# Designing a minibinder against a Haloferax DUF3224 protein

The target is a DUF3224 domain-containing protein from Haloferax.

Target sequence: MSPHPNRRTGATHARGHTSTRRALLRVIGGTALLGSVPAVASAQQPQMGTGTGQITNLEITNTRYADGVRHEDRHLEGTISGTLDGTFEEDVSGTVFPSGRVVLHGTMTFTGQVADCGTGTLHLKVSGQGTVTDPAGPIVDSTVRVVDQAANTLNVTGQGTVRQEGPNLSYDVQYRCR

Starting binder: LKGKPYKMTINYNLVEEPEEPHQLFTQEEVRAMSFDELILRVLEIQKQGKRVIVRDDEGKLYEITVEELD

Here is the predicted structure of the unmutated complex.
């Protein structure tokens, strides 16, 4: 029985840690914690973060229609709480299909505190898709990833997912402080 | 919207219904409009000198404004 849920089991790396073969390791009781720390004299373990956010202002501009498809730019501003605690601005370009499906991509700038990593500014790339159920209340699932390290004032890397339901956001991220 | 560029702004910072003249919609009424219908309706109301306010299903308020660009 060779395969461990490497890539296969989904959890590609983005997630899961199925603790597979470790079915046994789990047994190693209290130590199970895969000494994620000690042995890491040189390794940096990713940390998990969660939280919520609120969009406080949304601007939709530059709308054009071609072949039944609407193209638009969106600028969002808001607040974030939880592991990330601060404010954000986001600029995305989007395409709305006749079915109401939307896809979007762009960038986000976060300013605030990241857990124990400190306070500063991070730039993130955003890519998402969803459905417009009414003009003011889309449901969108996005991925985000810290980019542009030279412009950031926080030494943090990471990536995650964000769900938007109208003005409400919820997120799960993996990150590392440096 | 015939290729015209518009800017629609949704401000979620509204704490209470304004005393200035305004049209109040329910979230259900907004949900029944298409994007283009909403833009045109908001423009019509704004031309009457009124603000457009929506009360969502939780009782919270937000304001919609539309500006023609160019």
């Amino acid at each position: 029985m060779s395969p461990h849920p490497n890539r296969r089991t989904g959890a590609t790396h983005a997630r899961g840690h199925t603790s597979t073969r470790r079915a046994l390791l789990r047994v190693i009781g209290g130590t199970a914690l895969l000494g994620s720390v000690p042995a890491v004299a040189s390794a940096q373990q990713p940390q998990m973060g969660t939280g919520t956010g609120q969009i406080t202002n949304l601007e939709i501009t530059n709308t054009r229609y071609a072949d039944g498809v609407r193209h638009e730019d969106r600028h969002l501003e808001g607040t974030i709480s939880g592991t990330l605690d601060g404010t954000f601005e986001e600029d995305v370009s989007g395409t709305v299909f006749p079915s109401g499906r939307v896809v979007l991509h762009g960038t986000m700038t976060f300013t605030g505190q990241v857990a124990d990593c400190g306070t500063g500014t991070l730039h993130l790339k955003v890519s998402g898709q969803g459905t417009v159920t009414d003009p003011a209340g889309p449901i969108v699932d996005s991925t985000v990833r810290v980019v542009d390290q030279a412009a950031n004032t926080l030494n943090v890397t990471g990536q995650g997912t964000v769900r938007q339901e109208g003005p409400n956001l919820s997120y799960d991220v993996q990150y590392r402080c440096r | 919207l015939k290729g015209k560029p518009y800017k629609m702004t949704i401000n979620y910072n509204l704490v209470e219904e304004p005393e200035e003249p305004h049209q109040l919609f329910t979230q259900e009424e907004v949900r029944a409009m298409s994007f283009d219908e909403l833009i045109l309706r908001v423009l019509e109301i704004q031309k009457q000198g009124k603000r457009v306010i929506v009360r969502d299903d939780e009782g919270k308020l937000y304001e919609i404004t539309v500006e023609e660009l160019d």

All structures and binding outcomes described here come from computation, not measurement.

## T9G, Q27P and L38M

What do T9G, Q27P and L38M do to the starting binder? It is predicted to bind far worse. Gly9 only grazes target Glu59, where threonine packed, and Pro27 loses a light touch on target Asp134, while Met38 still meets target Pro135. Binder Arg31 also loses its salt bridge to Asp134. Glycine in a strand and proline in a helix may both unsettle the fold.

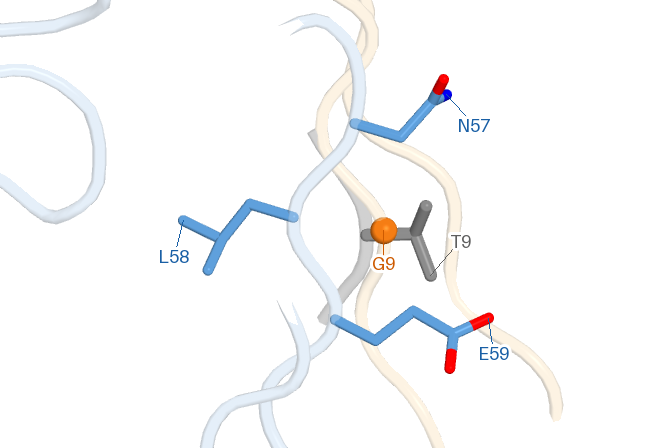
T9G beside target Asn57, Leu58 and Glu59, with the old side chain gray, the new one orange and target residues blue. Each close-up shows one of several predicted models, with close polar atoms joined by dashes; some don't hold up in repeat predictions, and the text doesn't count them.

## M8E, T9E and R31K

How about M8E, T9E and R31K? The modelled interaction gets much weaker, with no reliable bound arrangement. In the parent sequence, Met8 rests against target Ile60 and Thr9 against target Glu59, so the glutamates would plausibly face a hydrophobic side chain and a like charge.

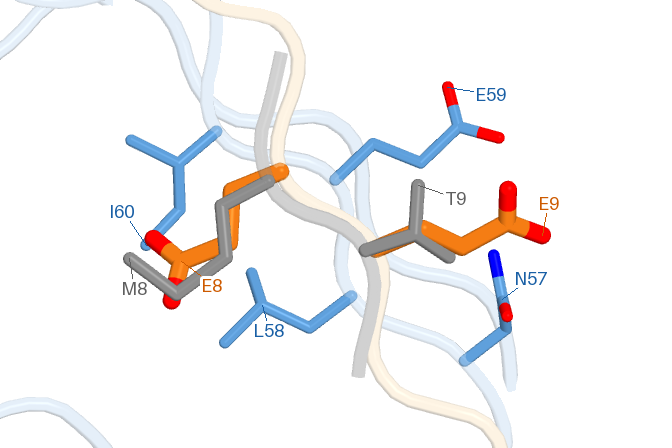
M8E and T9E, laid onto the parent's pose, near target Asn57 through Ile60.

## I10G, S34E and Y62M

What follows from I10G, S34E and Y62M? They are expected to reduce affinity greatly. Gly10 keeps the backbone hydrogen bond to target Leu58 but gives up isoleucine's packing against target Leu58 and Ala136, a likely cost. Met62 still reaches Ala136, and binder position 34 has no lasting contact either way.

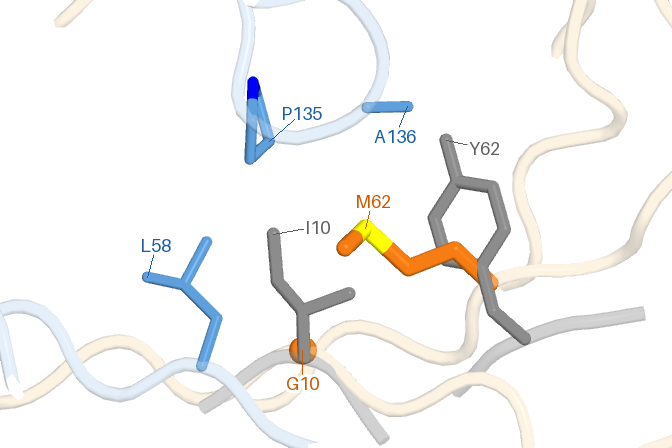
I10G and Y62M with target Leu58, Pro135 and Ala136.

## E58K

Does E58K, in a binder loop, make a difference? This swap is predicted to boost binding, and the variant becomes the parent sequence. Lys58 merely brushes target Asn168, where glutamate had no stable partner. Elsewhere, binder Arg31 and Asp36 gain packing against target Thr133 and Tyr65 respectively, while binder Thr9 loses its own. A more positive binder may suit this site's acidic residues.

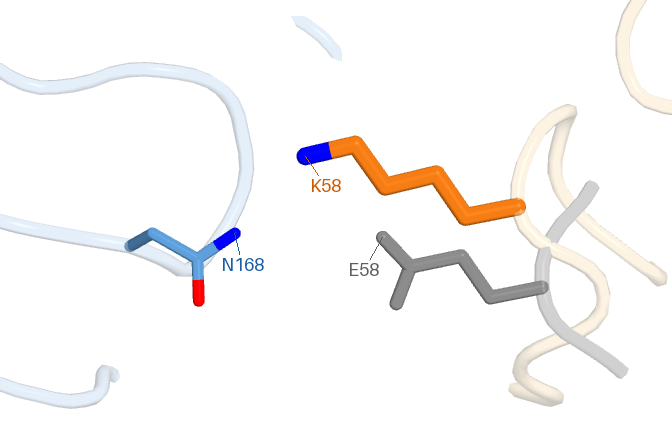
E58K near target Asn168.

## M8W, I10T and L38V

Where do M8W, I10T and L38V lead? Predicted binding falls sharply. Trp8 retains methionine's contacts, but Thr10 loses target Pro135 and Ala136, and Val38 no longer reaches Pro135. The backbone hydrogen bonds at binder positions 8 and 10 survive, suggesting that strand pairing needs support from nonpolar packing against this target loop.

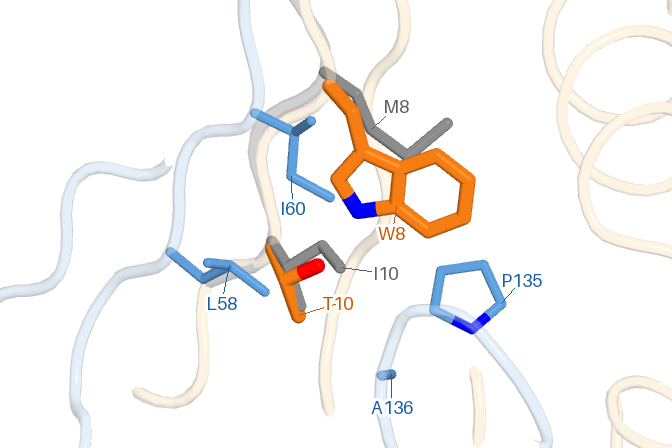
I10T and M8W with target Leu58, Ile60, Pro135 and Ala136.

## F35Q

What happens when F35Q trades a ring for an amide? Expected affinity stays about level, so the swap is not kept. Phe35 lies against target Ile60, Thr63, Arg70 and Pro135. Gln35 keeps the Arg70 packing and hydrogen bonds to target Thr63 and Glu72, apparently offsetting the lost nonpolar contact.

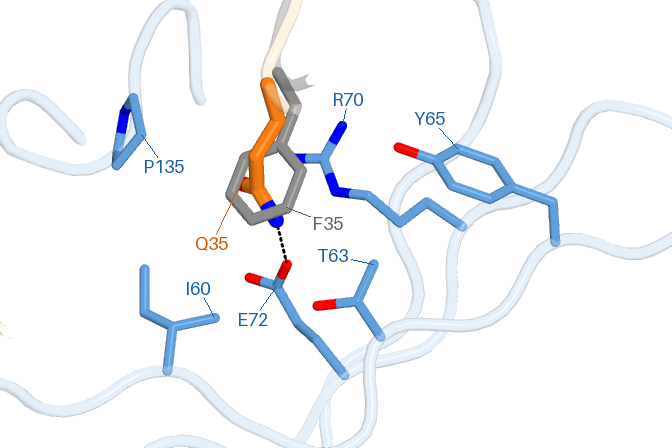
F35Q among target Ile60, Thr63, Arg70, Glu72 and Pro135.

## K7Y, M8S and R31A

How does the binder respond to K7Y, M8S and R31A? It is predicted to bind much worse and cannot be placed with confidence. Alanine cannot form arginine's salt bridge to target Asp134, and serine offers target Ile60 and Pro135 little surface. Either could matter, as could replacing the lysine that lay against target Thr61.

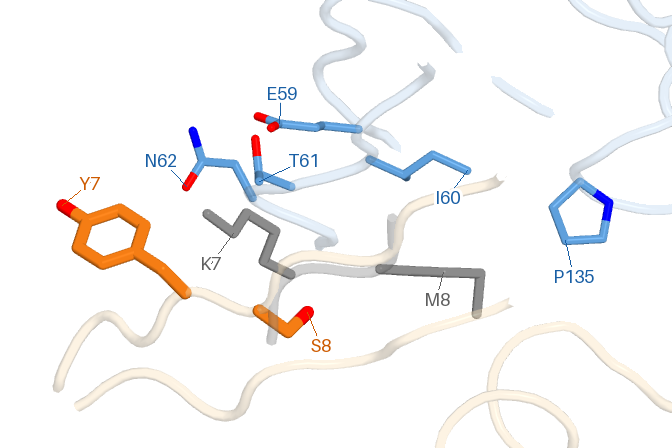
K7Y and M8S, laid onto the parent's pose, near target Ile60, Thr61 and Pro135.

## N13Q, F25L and F35H

What should we expect of N13Q, F25L and F35H? The modelled interaction gets stronger, and all three enter the parent sequence. The longer Gln13 packs against target Thr56, which asparagine only skimmed. His35 leaves target Ile60 and Pro135 but stays against target Thr63 and Arg70, adding a hydrogen bond to Thr63. A polar ring may suit these polar neighbours, though no swap is isolated. Binder position 25 stays outside the interface.

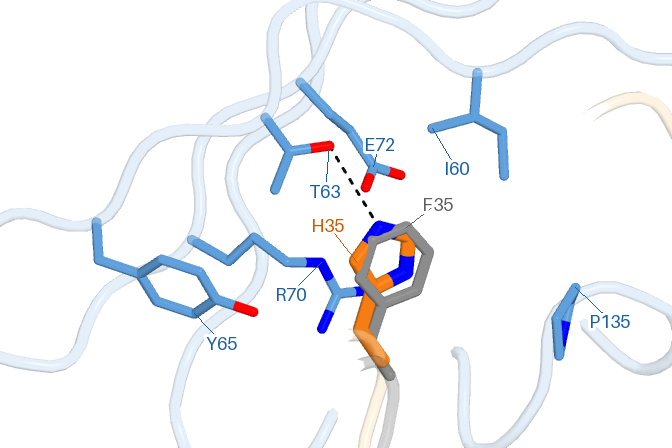
F35H among target Ile60, Thr63, Arg70 and Pro135.

## Y6F

Does removing a hydroxyl with Y6F matter? Predicted binding is essentially unchanged, and the parent sequence stands. Tyr6 packs against and hydrogen bonds to target Thr63, whereas Phe6 only skims target Ile60, Thr61 and Asn62. That bond seems to add little, perhaps because water can replace it.

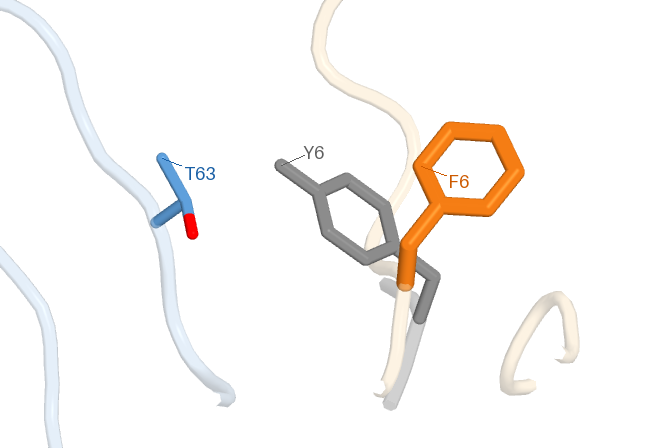
Y6F beside target Thr63.

## P5R, Q13N and H35F

What if P5R accompanies the reversions Q13N and H35F? This step is predicted to diminish binding. Arg5 gains a hydrogen bond to target Asn62, but Asn13 loosens from target Thr56, and Phe35 exchanges the hydrogen bond to target Thr63 for broader packing. This fits a benefit from Gln13, His35 or both, although losing proline could also contribute.

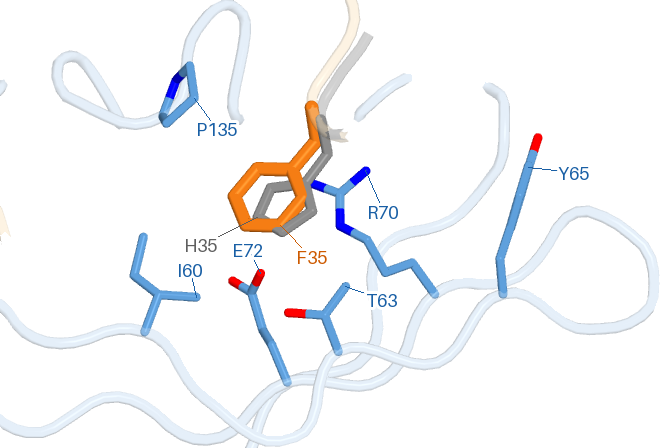
H35F among target Ile60, Thr63, Arg70 and Pro135.

## K7I, I10T and R31K

How do K7I, I10T and R31K fare? Expected affinity drops steeply. Ile7 preserves lysine's packing, but Thr10 no longer packs against target Leu58 or Pro135, and Lys31 makes no salt bridge to target Asp134. Binder Met8 also loses its packing on target Ile60. Charge alone may not replace arginine's reach and forked hydrogen-bonding tip.

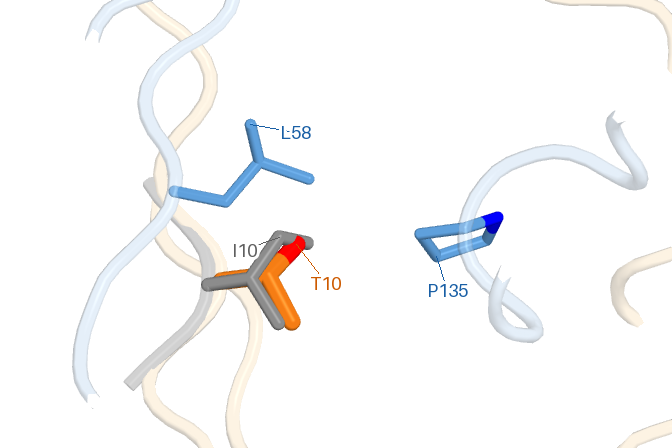
I10T with target Leu58 and Pro135.

## L38F

And a larger side chain, through L38F? The variant is predicted to bind worse. Both residues sit against target Pro135, and binder Tyr62 even gains target Pro167, so the contacts do not explain the decline.

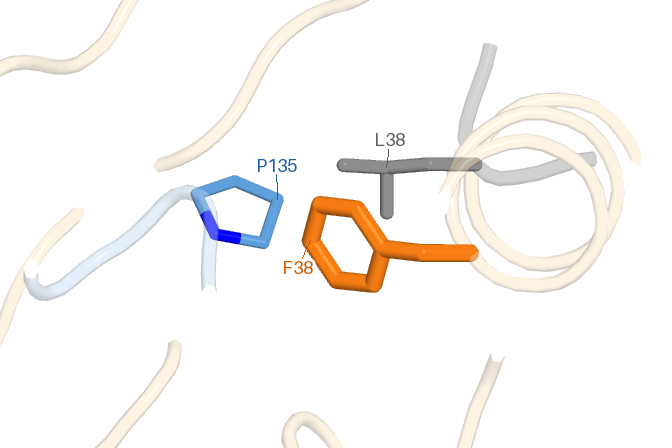
L38F beside target Pro135.

## M8K, N11Y and K58F

What comes of M8K, N11Y and K58F? They are expected to reduce affinity severely, and no dependable complex emerges. Lys8 would bring charge to target Ile60 and Pro135, where methionine packed, and Phe58 removes the lysine favored earlier. Binder Asn11 had only glancing contacts, so tyrosine's part is unclear.

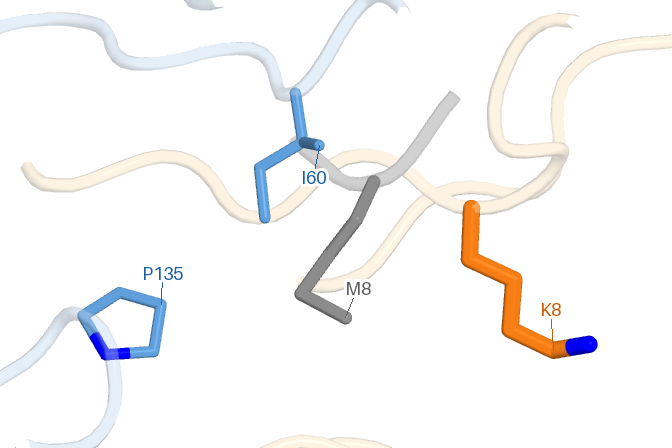
M8K with target Ile60 and Pro135.

## Y6F, Y12W and K60Q

What if Y6F returns alongside Y12W and K60Q? The combination is expected to enhance affinity and becomes the parent sequence. Trp12 keeps tyrosine's packing and its backbone bond to target Thr56, gives up a hydrogen bond to target Pro135, and newly reaches target Leu58. Gln60 lightly touches target Gln54 and Pro167, while binder Asn11 gains a hydrogen bond to target Asn57. Since Y6F alone was neutral, the larger ring is a plausible cause, but it cannot be separated from K60Q.

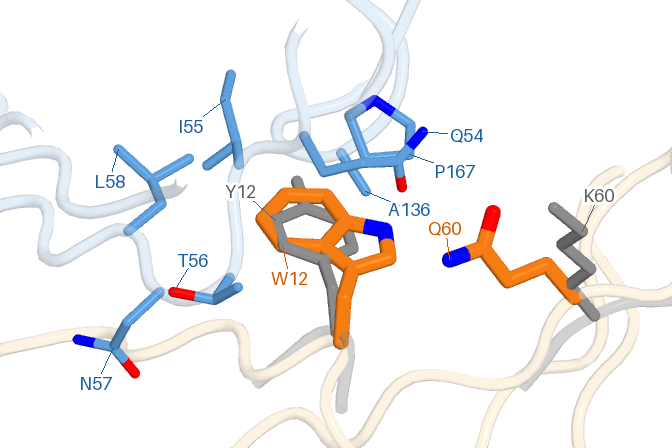
Y12W and K60Q with target Gln54 through Leu58, Ala136 and Pro167.

## K7E, Q13D and K58E

What does adding acids through K7E, Q13D and K58E do? The modelled interaction gets far weaker, leaving the binder's placement uncertain. Glu7 would face target Glu59, Asp13 shortens the side chain that reached target Thr56, and Glu58 undoes an earlier gain. Charge repulsion is a reasonable reading.

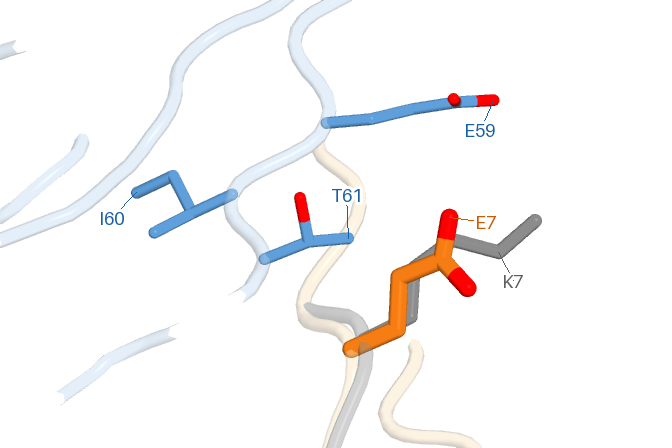
K7E, laid onto the parent's pose, near target Glu59, Ile60 and Thr61.

## F6T, I10Y and R31S

What about F6T, I10Y and R31S? This variant is predicted to bind far worse, with no convincing docked position. Tyrosine may be too bulky for isoleucine's place among target Leu58, Pro135 and Ala136, and serine cannot make a salt bridge to target Asp134. Binder Phe6 had little contact to lose.

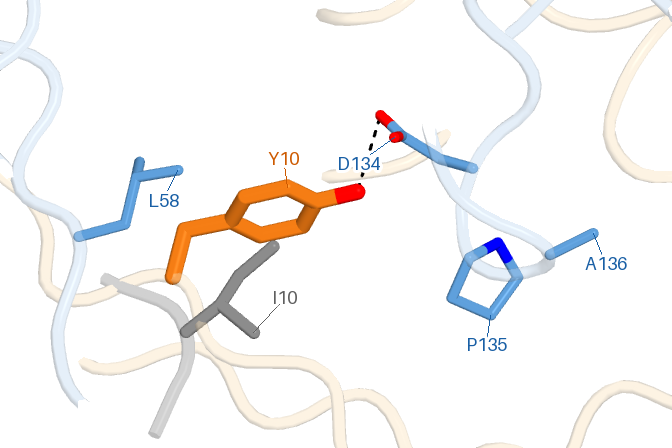
I10Y with target Leu58, Asp134, Pro135 and Ala136.

## What the target wants

The best design carries Y6F, Y12W, N13Q, F25L, F35H, E58K and K60Q. It is predicted to bind far better than the start, with a confidently modelled interface.

Final binder: LKGKPFKMTINWQLVEEPEEPHQLLTQEEVRAMSHDELILRVLEIQKQGKRVIVRDDKGQLYEITVEELD

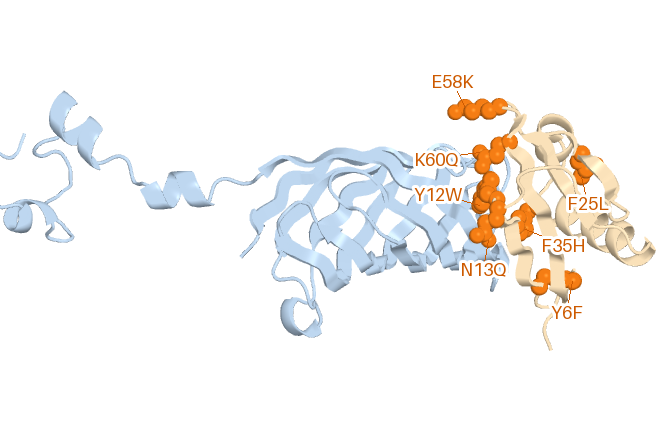
The final complex, with the target pale blue, the binder pale orange and side chains that differ from the start as orange spheres.

The predictions favor a binder whose Met8, Ile10 and Trp12 pair backbone to backbone with target Ile60, Leu58 and Thr56 while supplying nonpolar packing. They also favor enclosing the target's loop, with binder Arg31 bridging to its Asp134, Leu38 against its Pro135 and Tyr62 against its Ala136. Around this core, the preferred binder has lysine at 58, glutamine at 13 and histidine at 35, a position that accepts either aromatic or polar side chains.

They disfavor phenylalanine at binder position 38 and added acids near target Glu59. Charged or small residues at binder position 8, and replacements for Ile10 or Arg31, also look best avoided, though these, like the acids, were seen only alongside other swaps.